Nanobody substitutions against a Bacteroidia dehydratase

The binder covers a helical surface of 4a-hydroxytetrahydrobiopterin dehydratase from Bacteroidia, where nonpolar side chains lie among acidic and neutral polar ones. It is a nanobody of 120 residues, with three binding loops called CDR1, CDR2 and CDR3.

Target sequence: MNILIDQGWSEIDSKLIKNYVLTNFVEAINFINLIAESAENMDHHPDLKLYNYKNVRITLTTHSSGRITDKDIDLAKQVDQIYESMK

Starting nanobody: QLQLVESGGGLVQAGGSMRLSCAASGTSTVSMFGWHRQAPGKQRELVARITNGGTGYDDSVKGRFTISRDNTKNTVYLQMNSLKVEDTAVYYCAALVFPKGPGEPPSDYWGQGTQVTVSS

Every verdict on binding comes from a computed assessment of a modelled complex, so neither structures nor outcomes are measured. Numbering runs sequentially along each chain and follows no antibody scheme. All substitutions are in the binder, and each mutant is made from and compared with the parent sequence, meaning the best design up to that point.

G54 in CDR2 only grazes target N30. How does G54→L change affinity for the target?

Result: It probably leaves affinity about the same, and the parent sequence stays. The leucine rests against target V26 and I29, but this added nonpolar contact brings no evident benefit.

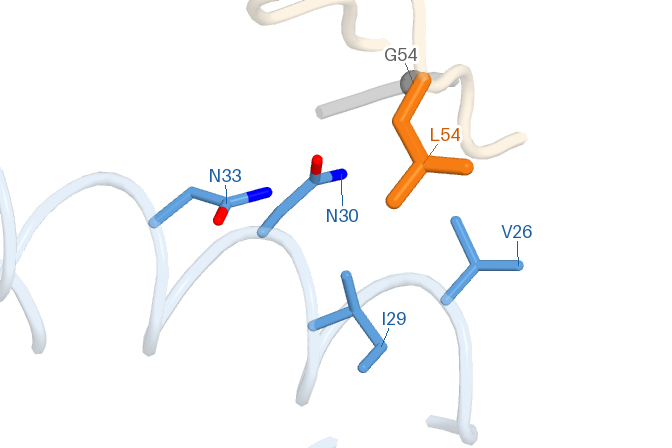
G54→L near target V26, I29, N30 and N33, with the old side chain in gray, the new one in orange and target residues in blue. Each close-up shows one of several predicted models, with close polar atoms joined by dashes; the discussion ignores those that don't recur across predictions.

In CDR3, the backbone of G103 hydrogen-bonds to target Q78, while P106 lies against target Q81 and bonds to it through the backbone. Assume G103→T + P106→Q is introduced. Is binding predicted to drop?

Result: Yes, it is predicted to drop. The mutant cannot be placed reliably on the target. Glycine and proline both strongly influence backbone shape, so the loop may be disturbed, though neither substitution can be singled out.

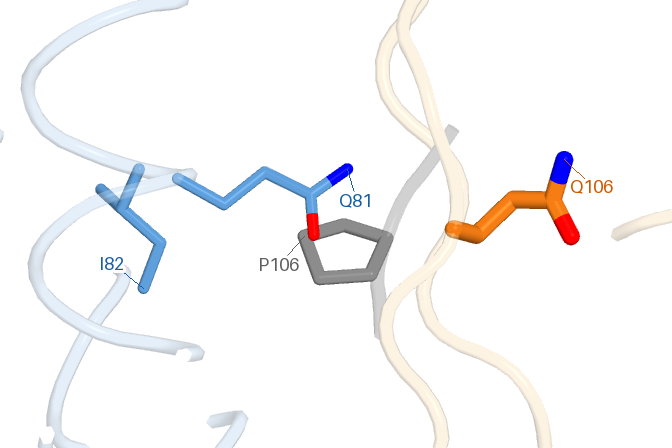
P106→Q with target Q81 and I82.

F98 in CDR3 sits among target L34, E37, S38 and I82, and P106 meets target Q81. Does the F98→K + P106→N mutant lose affinity?

Result: Yes, a loss is predicted, and the binding geometry is uncertain. Placing a charge beside the target's leucine and isoleucine could be costly, but removing the proline may also contribute.

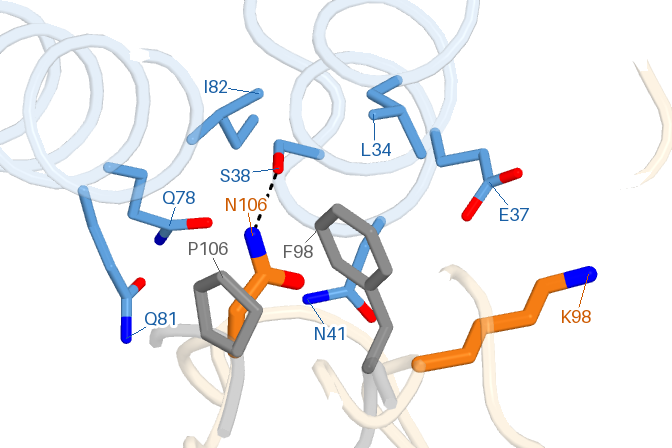
F98→K + P106→N with target L34, E37, S38, Q81 and I82.

L96 in CDR3 leans on target L34. What is the verdict on L96→V?

Result: Detrimental to predicted binding. No dependable model of the complex emerges, so it is only an inference that the shorter valine fails to reach the target.

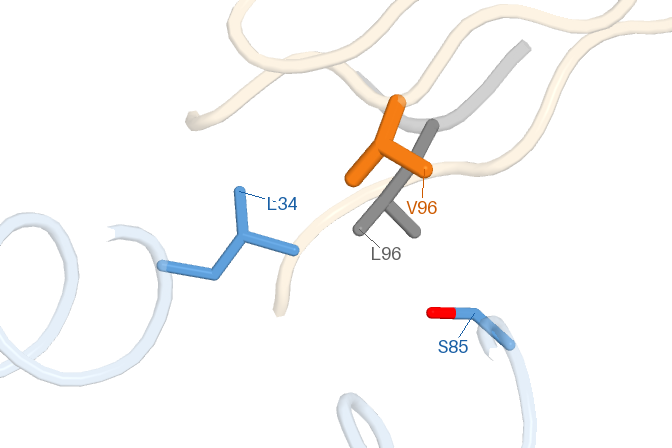
L96→V with target L34 and S85.

S31 in CDR1 hydrogen-bonds to target E37, and P106 still rests on target Q81. Is the S31→F + P106→K mutant a stronger binder than the parent sequence?

Result: No, it is expected to be weaker, and its contacts cannot be assigned with confidence. Phenylalanine adds bulk and cannot make serine's hydrogen bond, while lysine removes proline's restraint on the loop. Either could be responsible.

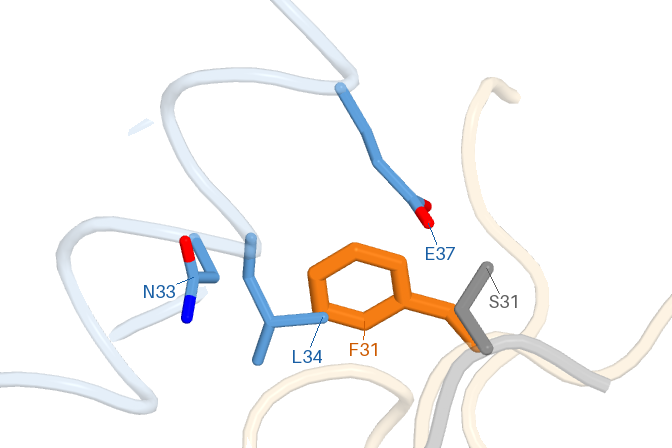
S31→F laid onto the parent's pose, with target N33, L34 and E37.

T51 in CDR2 touches target N30 and L34 and hydrogen-bonds to the former. How would you characterise the impact of T51→V on the bound state?

Result: The modelled bound state is stabilised, and this mutant becomes the parent sequence. Valine keeps both neighbours without the hydrogen bond, and elsewhere binder D108 gains a hydrogen bond to target S85. Valine has nearly threonine's shape, with a methyl in place of the hydroxyl, which probably suits a position beside a leucine.

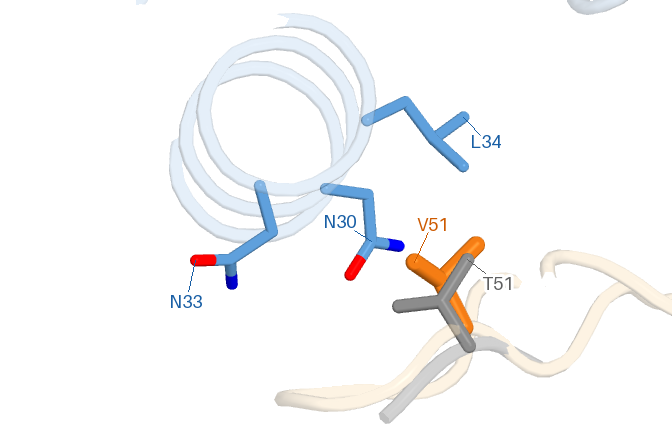
T51→V with target N30, N33 and L34.

The ring of F98 in CDR3 contacts target L34, E37, S38 and I82. How does F98→I change affinity?

Result: It probably raises affinity greatly, and I98 joins V51 in the parent sequence. Isoleucine meets the same target residues, and binder P106 regains close contact with target Q81. The partners of position 98 alone do not explain so large a gain, but a branched aliphatic side chain may fit among them more easily than a broad, flat ring.

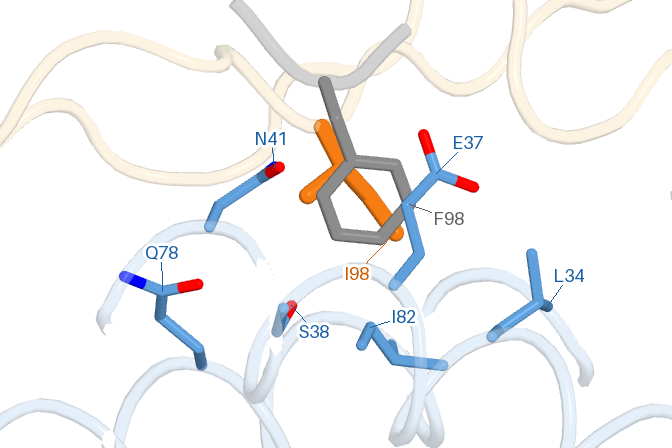
F98→I with target L34, E37, S38 and I82.

T55 in CDR2 brushes target V26 and N30, while I98 is seated against target L34, E37, S38 and I82. Assume T55→Q + I98→V is introduced. Is binding predicted to drop?

Result: Yes, it is predicted to drop sharply. Q55 only skims target V26, and V98 keeps target E37 and S38 but loses L34 and I82. Added contacts of binder R49 with target E27 and binder P106 with target I82 do not compensate. Lost nonpolar packing at position 98 is a plausible cause, although the valine is not tested alone.

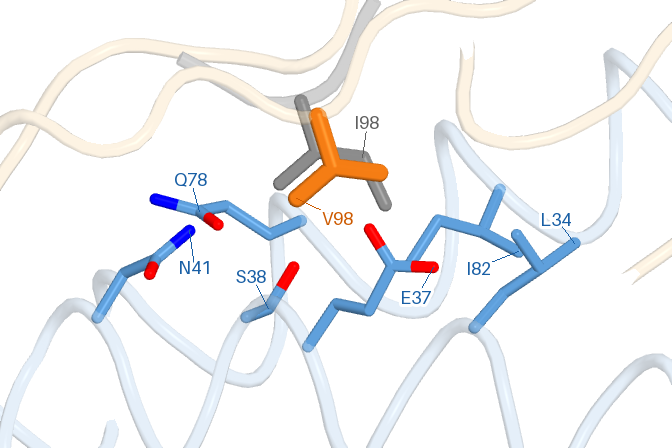
I98→V with target L34, E37, S38 and I82.

With V51 and I98 in place, G54 in CDR2 still scarcely reaches target N30. Does the G54→L mutant lose affinity in this background?

Result: No, predicted affinity is roughly preserved, and glycine stays. Leucine again meets target V26 and I29, while binder R49 and P106 settle against target E27 and I82, respectively. A larger contact area is not necessarily a more favorable one.

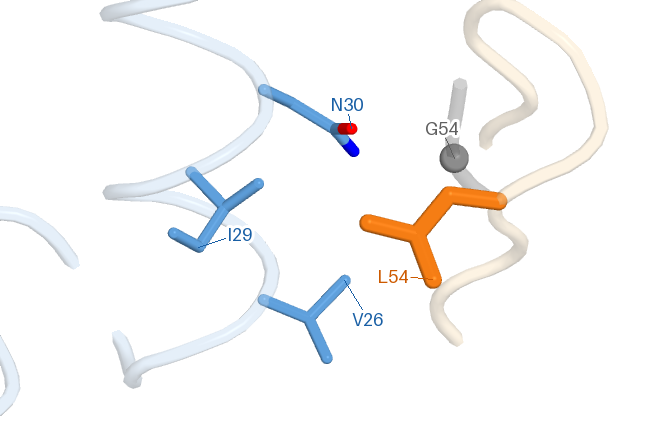
G54→L with target V26, I29 and N30.

R49 in CDR2 forms a salt bridge with target E27, lies against target M86 and hydrogen-bonds to that residue's backbone. K100 in CDR3 contacts target N41. What is the verdict on R49→E + K100→T?

Result: Strongly detrimental in the prediction, with no trustworthy placement of the binder. Reversing the charge at position 49 probably turns attraction to target E27 into repulsion, though the share due to K100→T is unknown.

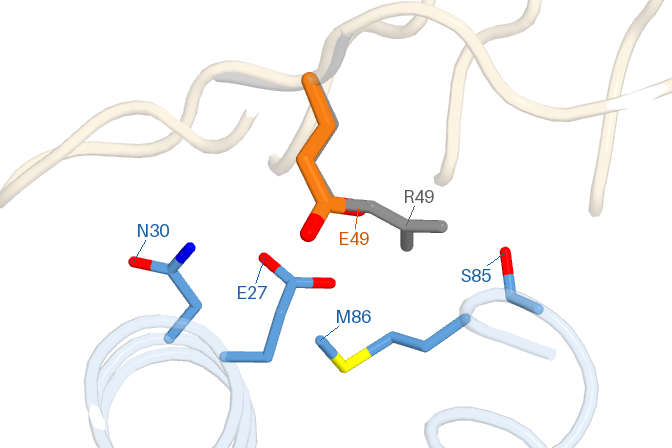
R49→E laid onto the parent's pose, with target E27, N30, S85 and M86.

The small S31 in CDR1 makes a hydrogen bond to target E37. Is the S31→R mutant a stronger binder than the parent sequence?

Result: No, it is computed to be far weaker. Arginine lies along target E37 and forms a salt bridge with it, and binder P106 picks up target I82, so the contacts do not explain the loss. Confining a long, charged side chain here may cost more than the pairing returns.

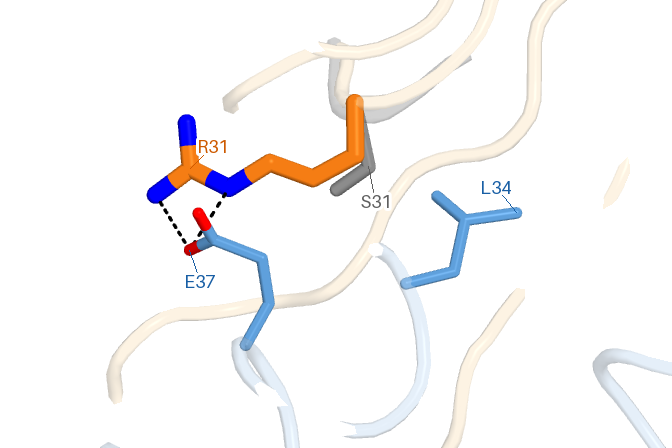
S31→R with target L34 and E37.

G54 in CDR2 has only its faint contact with target N30. How would you characterise the impact of G54→E on the bound state?

Result: The modelled bound state is destabilised. Glutamate hardly reaches target V26 and N30, although binder P106 gains contact with target I82. Since leucine is tolerated here, charge is a likelier cause than size, perhaps through repulsion from target E27.

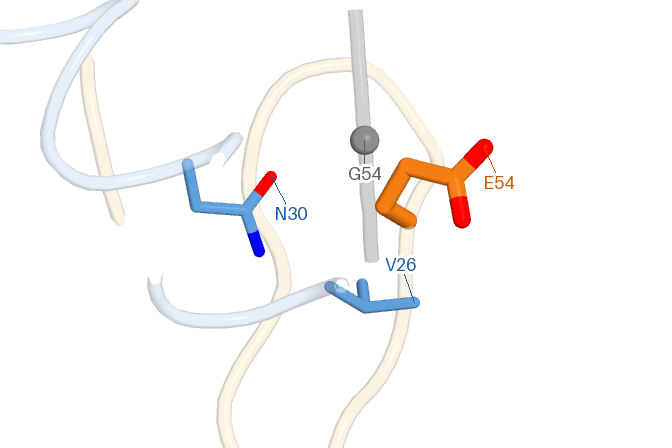
G54→E with target V26 and N30.

Back in CDR1, S31 remains hydrogen-bonded to target E37. How does S31→A change affinity?

Result: It probably makes little difference, and serine is retained. Alanine lightly touches target L34 and E37 without the hydrogen bond. Taken with the arginine result, this suggests that small size matters more here than a polar interaction.

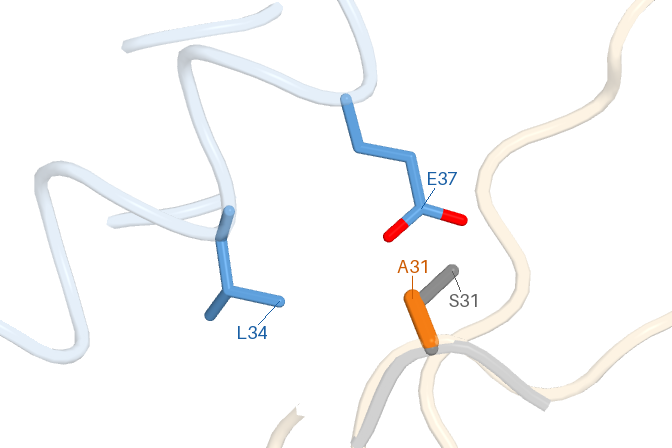
S31→A with target L34 and E37.

In CDR3, I98 contacts target L34, E37, S38 and I82, and P105 just grazes target Q81. Assume I98→L + P105→S is introduced. Is binding predicted to drop?

Result: No, it is predicted to rise, and both substitutions enter the parent sequence. Leucine gives up target S38 but keeps L34, E37 and I82. Serine remains marginal at target Q81, and binder P99 gains contact with target Q78. A better side-chain fit, a more relaxed loop or both could account for the gain.

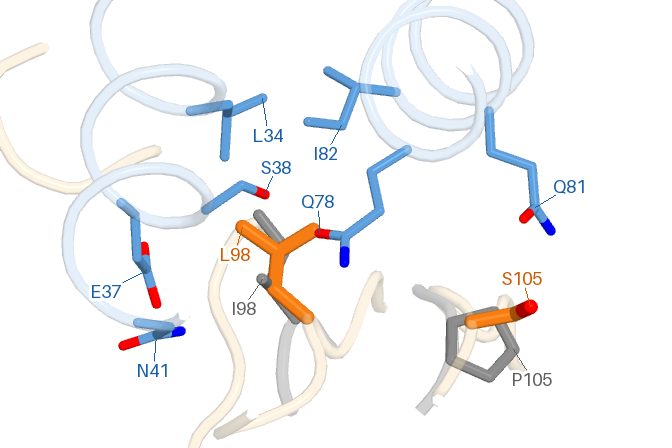
I98→L + P105→S with target L34, E37, Q78, Q81 and I82.

The new S105 in CDR3 makes only slight contact with target Q81. Does the S105→Q mutant lose affinity?

Result: No, affinity is expected to stay about level, and the parent sequence is unchanged. Glutamine skims target D74, K77 and Q78, suggesting that this side chain lies at the rim of the interface.

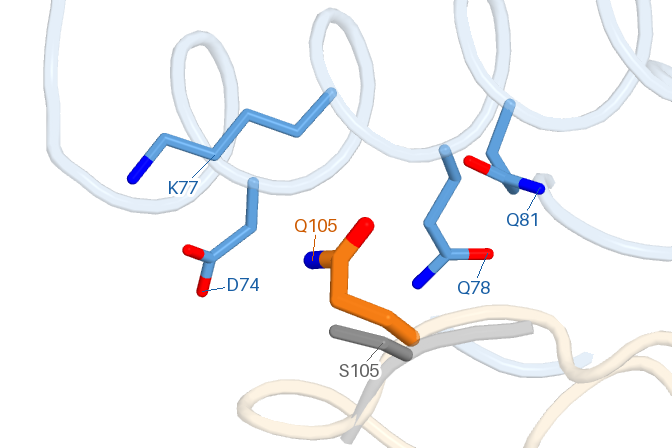
S105→Q with target D74, K77, Q78 and Q81.

P102 in CDR3 brushes target M42 and D74. What is the verdict on P102→N?

Result: Neutral for predicted binding, so proline stays. Asparagine has similarly faint contacts with target M42, K71 and D74, and the loop does not appear to depend on this particular proline.

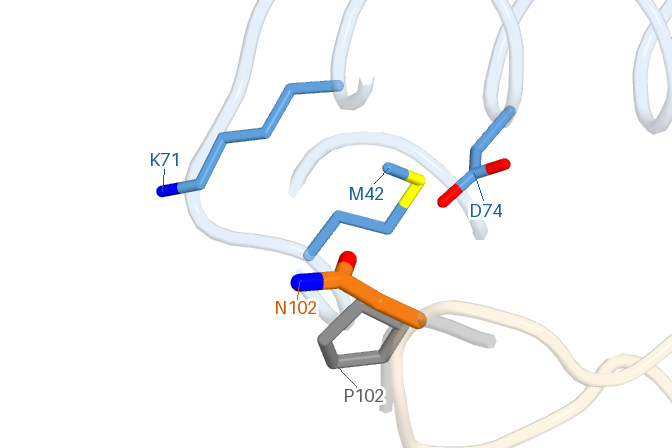
P102→N with target M42, K71 and D74.

P106 in CDR3 now rests against target Q78 and Q81. Is the P106→H mutant a stronger binder than the parent sequence?

Result: No, it is predicted to be weaker. Histidine contacts target Q78, Q81 and I82, hydrogen-bonds to Q81 through both its backbone and its side chain, and bonds to the backbone of I82. These additions do not explain the decline. Proline may help hold the loop in shape, which would also fit the poorer predictions for the double mutants that replace it.

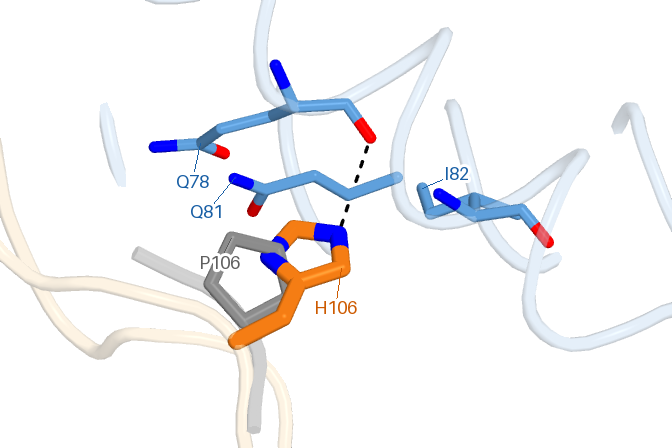
P106→H with target Q78, Q81 and I82.

The best design overall carries T51→V + F98→L + P105→S relative to the start. It is predicted to bind far better than the starting nanobody, and its interface is modelled with confidence.

Final nanobody: QLQLVESGGGLVQAGGSMRLSCAASGTSTVSMFGWHRQAPGKQRELVARIVNGGTGYDDSVKGRFTISRDNTKNTVYLQMNSLKVEDTAVYYCAALVLPKGPGESPSDYWGQGTQVTVSS

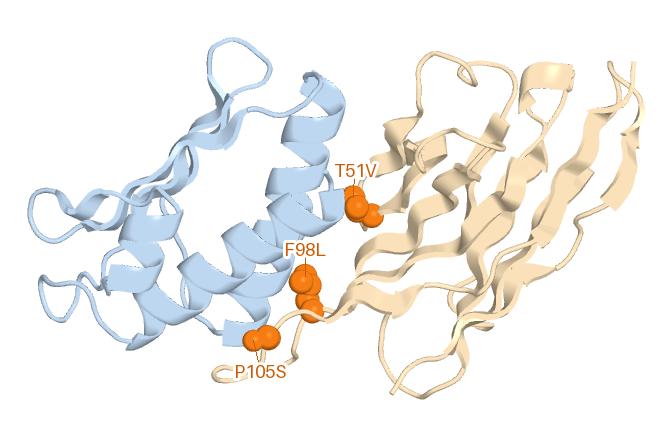
The whole final complex, with the target in pale blue, the binder in pale orange and the side chains that differ from the start as orange spheres.

Against this target, the predictions favor well-fitted nonpolar side chains around target L34 and I82. Binder position 98 does best with leucine or isoleucine, which reach both, and position 51 prefers valine to threonine. Binder M32, never varied here, covers target L34, S85 and M86, while position 96, beside target S85 in the final model, fares better as leucine than as valine.

Around that core, the favored design pairs binder R49 with target E27 and binder D108 with target S85, and the backbones of binder T55 and P99 hydrogen-bond to target N30 and N41, respectively. The predictions also favor serine or alanine at binder position 31 and proline at 106, with some latitude at 54, 102 and 105. They argue against bulk at 31 and glutamate at 54 and, on the less direct evidence of double mutants, against glutamate at 49 and lysine or valine at 98.